# Side-chain replacements in a minibinder against a DUF218 protein

The target is a DUF218 domain-containing protein from Alphaproteobacteria. All structures and binding changes here are computed predictions, not experimental observations.

Target sequence: MSRHPHRRNSGPTVSRIGAALVLLAGIWGAGLFRYADSIPTTISQPNYKTDAIVVLTGGRGRLDEGFRLLDEGFGTRLLISGVFKGVDLKVLWDVNRQSSNGKGCCIDPGYDAEDTIGNAIEARNWMTKHGFTSLRLVTSAYHMPRAILEFKHSLPEADIVQHPVFTVHVKQARWWAWPGTTGLIVGEYNKFLMAWVRHRLMSVFSKDT

Starting design: DEEQLELLKKLEENLEKLKKQRKKYLKDMENLDPFEIFKKRFGDGENYEDNYDDQIEHYEKMIKKLKKKMEQ

A model of the two together, with the target as the first chain:
Amino acid sequence: MSRHPHRRNSGPTVSRIGAALVLLAGIWGAGLFRYADSIPTTISQPNYKTDAIVVLTGGRGRLDEGFRLLDEGFGTRLLISGVFKGVDLKVLWDVNRQSSNGKGCCIDPGYDAEDTIGNAIEARNWMTKHGFTSLRLVTSAYHMPRAILEFKHSLPEADIVQHPVFTVHVKQARWWAWPGTTGLIVGEYNKFLMAWVRHRLMSVFSKDT
Amino acid sequence: DEEQLELLKKLEENLEKLKKQRKKYLKDMENLDPFEIFKKRFGDGENYEDNYDDQIEHYEKMIKKLKKKMEQ
């Protein structure tokens, strides 16, 4: 007759939970590095002209680059998406007294966007209003993958030229060695994953209608 | 002259609006509950403080530029 209690089967269950957590962390980490490799390091089409220029507010140098691109004739109109209500960014253009490209000097502030989805919807409505079919999307390089995800969803037929802005404070090379850059990229990656999941769920839902 | 003075006034008014909005935004962020903090960390938005600082920097730069022109 056995005098010892049998071992409870809790060890395999705890081990399986631990293995699952390691697997999930590994998948997340592999995805993070693939995501970081997708962040643009150059402007691939620097001389290509589009109907429109769209600047996403929210990072250093984005507005300056948008104004420069319009002044140099890389688009016929500029949308500044994500402007805070009651603020008139058009006055900044007037101070420089920059000329239009012969089709009218047009800077339109967009006040309706509070996030990247909102930027994409605002840009879609604005592009449709003006009959535009191509745009140069200006945002920080680290944000470009998430911005493109949302813009391609909202503007699937538009010709979108990526125009990343690079700042001295964001070290994309060996980004894991720079805590500030690491935090920024990890944050954008997590938000990109949530956006990707949201679109997959919305796609499944909308196929039933 | 008069055109430059009116433009300077508009720039300074917009800068003050931005600064007030930034101050309110930062105060509101101090009062977020855990659900709102989760939405900010994993939601679709970017950091609005950086957005305010970028727009404020643009206005300050243009005000300085315009004042320099007016001194000539």

The 72-residue binder has three helices. Helices 1 and 3 lie against the target's stretch from Phe84 to Val95, and helix 3 also meets target Thr57 to Asp64. The binder loop between helices 2 and 3 reaches target Arg62, His143 and Arg146. Each trial alters the parent sequence, meaning the best design so far.

## Trial 1: Asn51 to Ser

Probably, Asn51 to Ser in helix 3 leaves the binder holding the target more tightly. Asn hydrogen-bonds to target Thr57 and the Gly58 backbone. Ser gives up those bonds but still rests against target Gly58 and Phe84, while binder Gly45 gains a backbone hydrogen bond to target Arg146. A smaller side chain may let this region settle closer. Ser51 is carried forward.

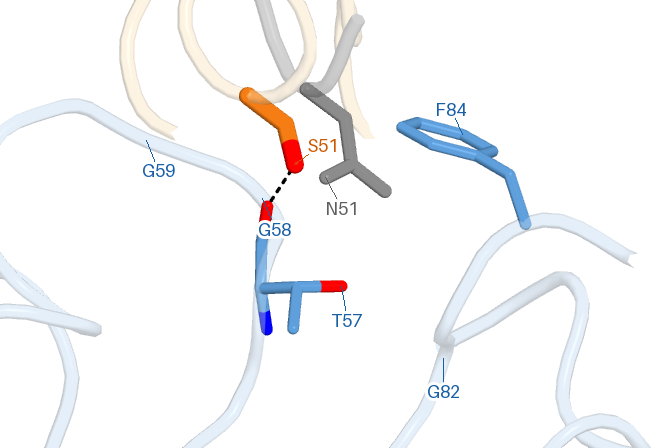
Asn51 to Ser near target Thr57, Gly58 and Phe84, with the old side chain gray, the new one orange and target residues blue. Only one of the repeated predictions is pictured each time, with dashes for its possible hydrogen bonds; only those that persist from model to model count as bonds in the text.

## Trial 2: Leu18 to Phe, Glu46 to Lys, Lys65 to Arg

Computed for these replacements: much weaker binding, with no reliable placement of the binder. In the parent, Leu18 touches target Val87, Lys65 has no stable partner, and loop residue Glu46 forms a salt bridge with target Arg62. Reversing that charge is a plausible cause, though the three effects cannot be separated. The parent stands.

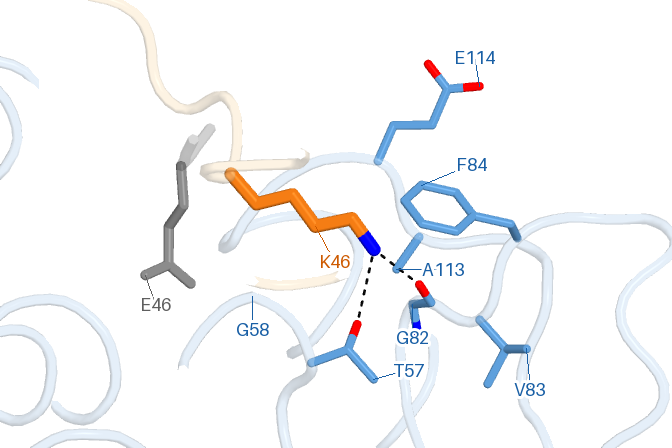
Glu46 to Lys, with target Thr57, Gly58, Phe84 and Glu114.

## Trial 3: Gly43 to Ser

Applied to the parent sequence, Gly43 to Ser is predicted to be roughly binding-neutral. Either residue only grazes target Lys191, so this loop position seems to tolerate a small side chain without profiting from it. Gly43 stays.

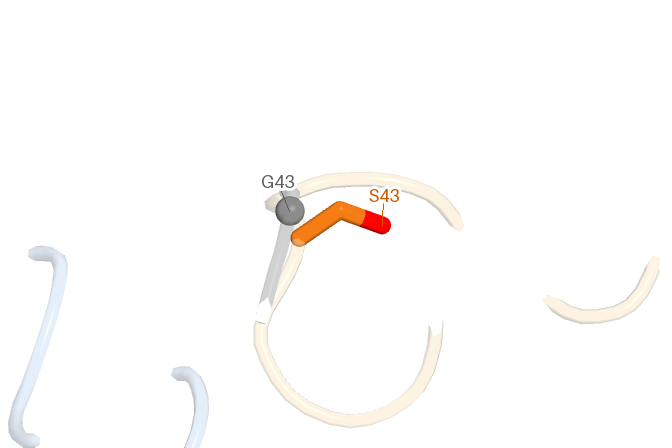
Gly43 to Ser, with no target residue near enough to draw.

## Trial 4: Leu7 to Met, Lys10 to Arg, Tyr52 to Phe

Judged against the parent sequence, this variant's modelled hold on the target is firmer. In helix 1, Lys10 has no lasting contact, whereas Arg forms a salt bridge with target Asp88 and leans on Val91. Met7 keeps Leu's contact with target Val95, and Phe52 in helix 3 keeps Tyr's with target Phe84. The salt bridge is an appealing explanation, but no replacement is tested alone. All three enter the parent.

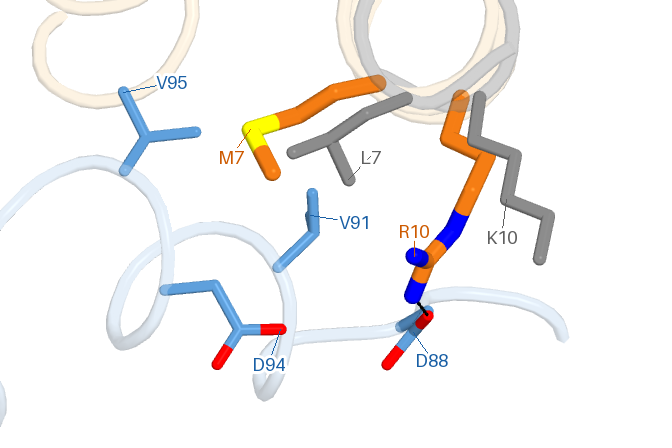
Leu7 to Met and Lys10 to Arg, beside target Asp88, Val91, Asp94 and Val95.

## Trial 5: Phe52 to Leu, His58 to Asp, Met62 to Tyr

Predicted affinity for this helix 3 variant drops sharply. Leu52 still meets target Phe84, but without a ring. Asp58 loses histidine's hydrogen bond to target Asp64 and its contact with Leu92, touching Leu63 instead. Tyr62 picks up a bond to Asp64, while helix 1 loses hydrogen bonds to the target backbone at Gly86 and Asp88. Any of the three could contribute, and none is kept.

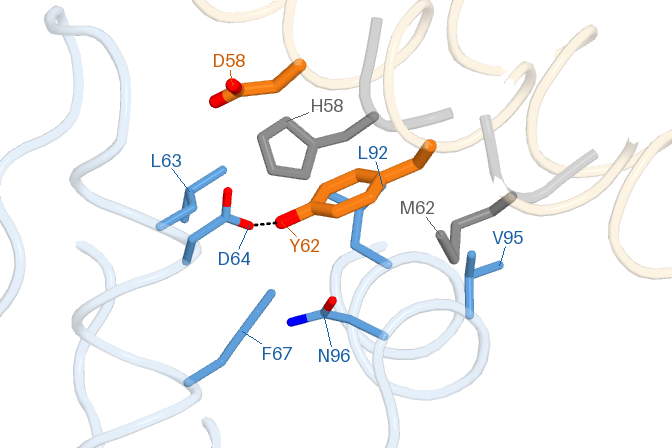
Met62 to Tyr and His58 to Asp, among target Leu63, Asp64, Leu92, Val95 and Asn96.

## Trial 6: Tyr48 to Val, Asp54 to Ser

These helix 3 replacements probably leave the binder attached less tightly. Tyr48 lies against target Gly58 and hydrogen-bonds to the Glu114 backbone; Val, short and without a hydroxyl, touches Phe84 instead. Ser54 trades aspartate's contacts with target Arg60 and Gly61 for a backbone hydrogen bond at Gly59. Lost reach at 48 or lost charge beside Arg60 may be responsible. The parent is unchanged.

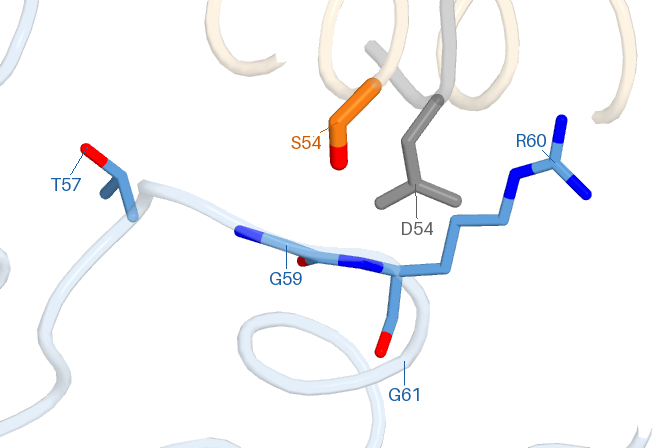
Asp54 to Ser, next to target Gly59, Arg60 and Gly61.

## Trial 7: Asp50 to Asn

Computed for Asp50 to Asn: far weaker binding, and no trustworthy bound arrangement. In helix 3, Asp50 forms a salt bridge with target Arg60. Asn has nearly the same shape but no charge, which suggests that the charge itself matters. Asp50 remains.

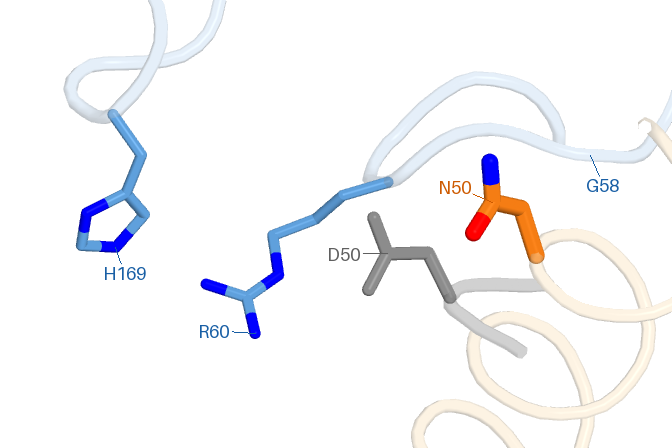
Asp50 to Asn, with target Gly58, Arg60 and His169.

## Trial 8: Asn14 to His, Glu46 to His, Tyr59 to Leu

Applied to the parent sequence, this set strongly disfavors predicted binding. His14 retains the hydrogen bond to the target's Asp88 backbone, but His46 leaves target Arg62 and His143 for Glu114 and Asp115. Tyr59 spans target Val87, Leu89, Val91 and Leu92, while Leu reaches only Leu92. The binder shifts, perhaps because both the loop and helix 3 lose anchors. The set is dropped.

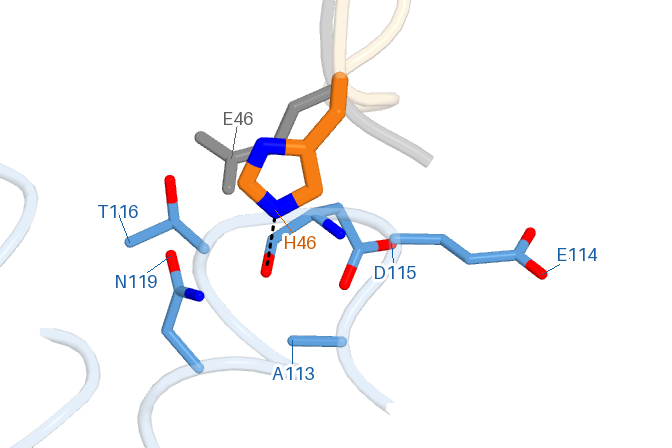
Glu46 to His near target Glu114, Asp115 and Thr116, with the old binder overlaid on the new pose.

## Trial 9: Asn14 to Ser, Tyr59 to Phe

Compared with the parent sequence, this variant's computed grip is firmer. Ser14 preserves asparagine's contact with target Val87 and its hydrogen bond to the Asp88 backbone. Phe59 gives up tyrosine's bond to that backbone but covers the same hydrophobic patch, so the ring appears more important than the hydroxyl. The contacts do not clearly explain the gain or assign it to either replacement. Both are carried forward.

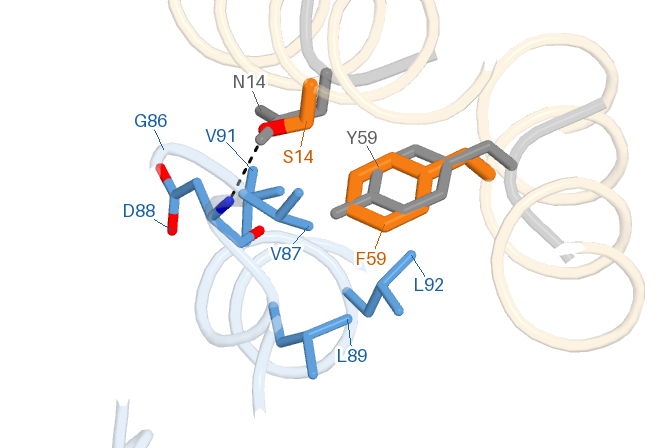
Tyr59 to Phe and Asn14 to Ser, around target Val87, Asp88, Leu89, Val91 and Leu92.

## Trial 10: Phe52 to Leu

Predicted affinity for Phe52 to Leu alone falls steeply. Leu still touches target Phe84, but binder Lys40 and Phe42 in helix 2 lose their contacts with target Asn190, Lys191 and Met194. A flat ring against Phe84 may position the binder in a way that a branched chain cannot. This replacement could also account for much of the loss in trial 5. Phe52 stays.

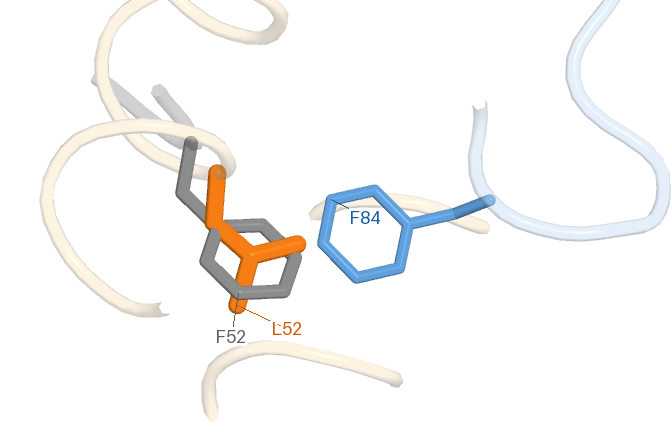
Phe52 to Leu, against target Phe84.

## Trial 11: Phe42 to Leu, Gln55 to Leu

Probably, this pair leaves the binder holding the target far less tightly. Phe42 rests on target Asn190 and Met194, whereas Leu merely brushes Met194. Gln55 fits among target Leu63, Phe84 and Leu89, and Leu there only skims Leu63 and Leu89. Hydrophobicity apparently cannot make up for shorter reach, though the share of each position is unknown. Neither is adopted.

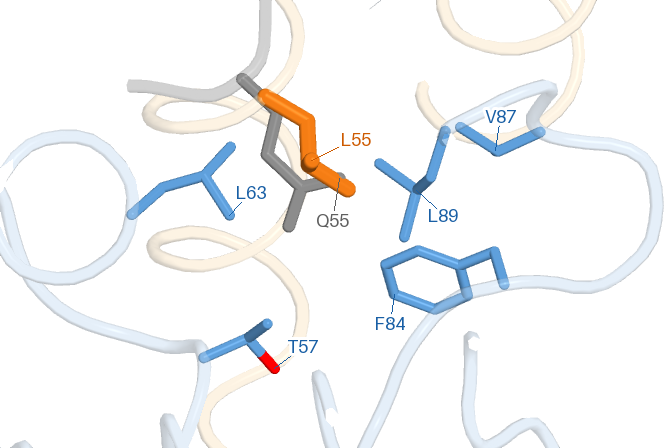
Gln55 to Leu, among target Leu63, Phe84, Val87 and Leu89.

## Trial 12: Glu46 to Asp, His58 to Asp

Computed for these replacements: much weaker binding. Asp46 keeps the charge but, one carbon shorter, loses target Arg62 and His143. Asp58 swaps a hydrogen bond to target Asp64 for a like charge close to it. Both changes look unfavorable, and neither is isolated. The parent stands.

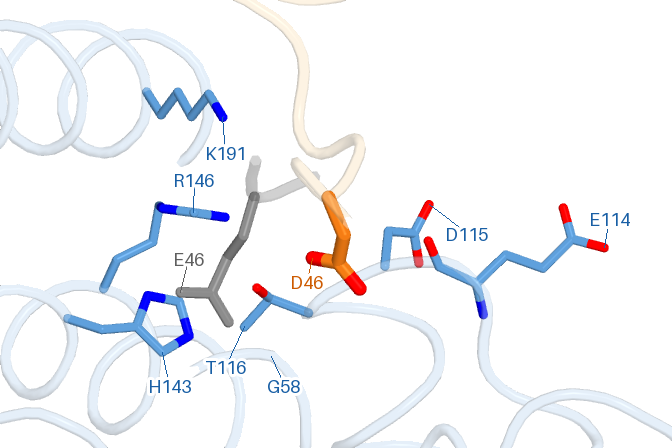
Glu46 to Asp, with target Gly58, Thr116, His143 and Arg146.

## Trial 13: Asn47 to Gln

Applied to the parent sequence, Asn47 to Gln is expected to disfavor binding heavily. This loop residue makes only faint contact either way: Asn with target Gly58, and Gln also with His143, Arg146 and Glu188. Nearby, binder Asp44 loses its backbone hydrogen bond to target Thr116, though its side chain gains one. The longer residue may disturb the loop, but the contacts do not explain so large a loss. Asn47 remains.

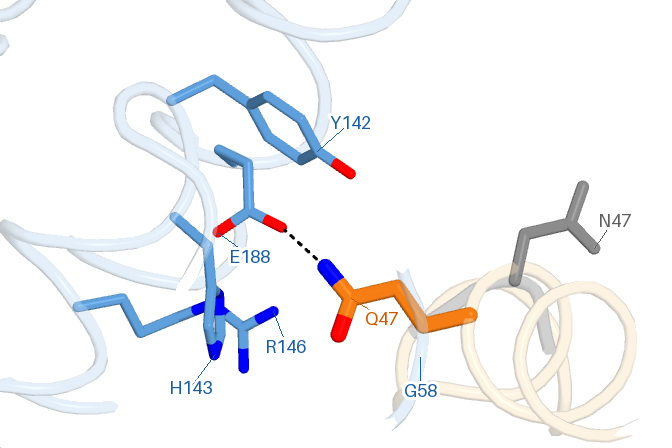
Asn47 to Gln, near target Gly58, His143, Arg146 and Glu188.

## Trial 14: Gly43 to Trp, Phe52 to Val, Lys65 to Thr

Judged against the parent sequence, this variant's modelled hold is much looser. Trp43 adds bulk with only glancing contact to target Lys191 and Met194. Val52 still meets target Phe84, and Thr65 loses lysine's hydrogen bond to target Asn96. Removing the ring at 52 is a likely contributor, given trial 10. None is kept.

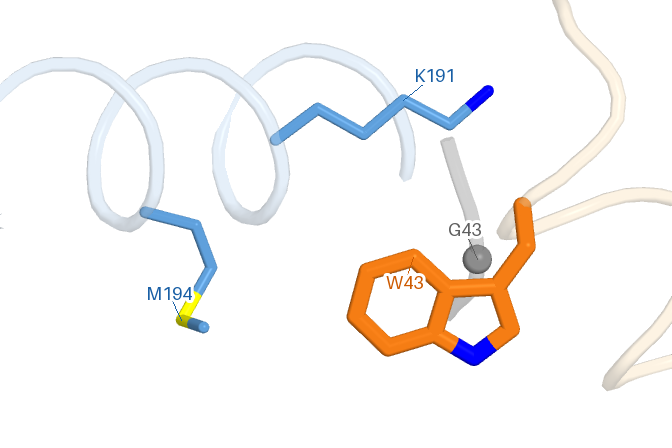
Gly43 to Trp beside target Lys191 and Met194, with the old binder overlaid on the new pose.

## Trial 15: Arg10 to Pro, Leu18 to Thr, Glu46 to Asn

Predicted affinity for this variant goes far down. Pro10 forfeits salt bridges to target Asp88 and Asp94 and may distort helix 1. Thr18 loses leucine's contacts with target Phe84 and Val87. Asn46 abandons target Arg62 for the backbone around Glu114. Each could be costly, and the parent is retained.

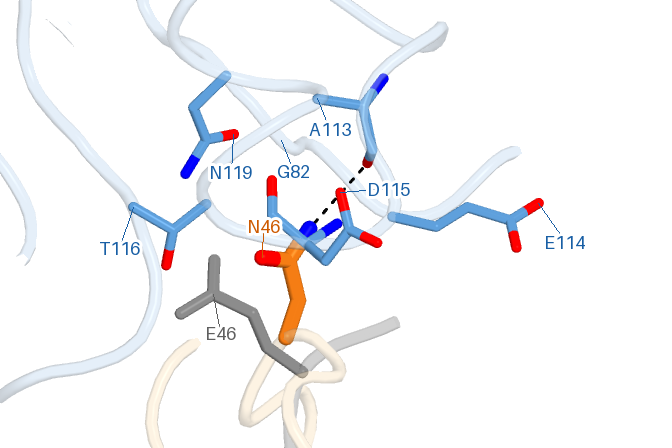
Glu46 to Asn near target Ala113, Glu114 and Asp115, with the old binder overlaid on the new pose.

## The best design

The trial 9 variant is the best overall, with a confidently modelled interface and predicted binding far stronger than the start. It carries Met7, Arg10, Ser14, Ser51, Phe52 and Phe59.

Final sequence: DEEQLEMLKRLEESLEKLKKQRKKYLKDMENLDPFEIFKKRFGDGENYEDSFDDQIEHFEKMIKKLKKKMEQ

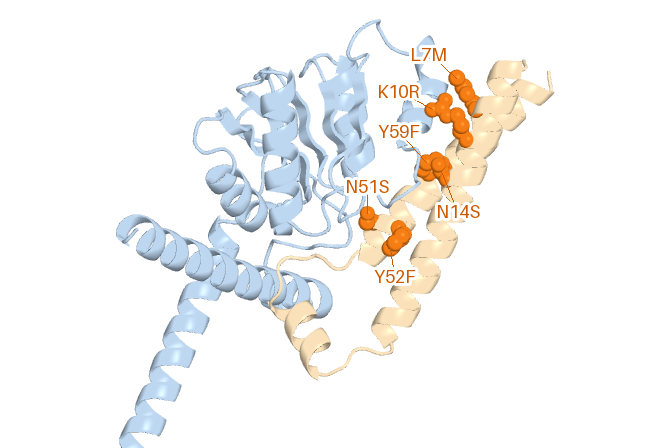
The final complex, with the target pale blue, the binder pale orange and side chains that differ from the start as orange spheres.

## What this target wants

The predictions favor aromatic rings on the target's hydrophobic stretch: binder Phe52 against Phe84, and Phe59 over Val87, Leu89, Val91 and Leu92. Binder Leu18, Gln55 and Met62 fill in around them, while Phe42 covers target Met194.

They also favor acids facing the target's arginines: binder Asp50 at Arg60, the longer Glu46 at Arg62, and the untested Asp44 at Arg146. Opposite the target's acids, they favor binder Arg10 at Asp88 and Asp94, and His58 at Asp64. Small serines suit binder positions 14 and 51.

The clearest things to avoid, each predicted from a single replacement, are neutralizing Asp50, exchanging the ring at 52 for Leu, and lengthening Asn47. Combined replacements suggest also avoiding an acid at 58, any of the tested substitutes for Glu46, and shorter side chains at 42, 48 or 55, or Leu at 59.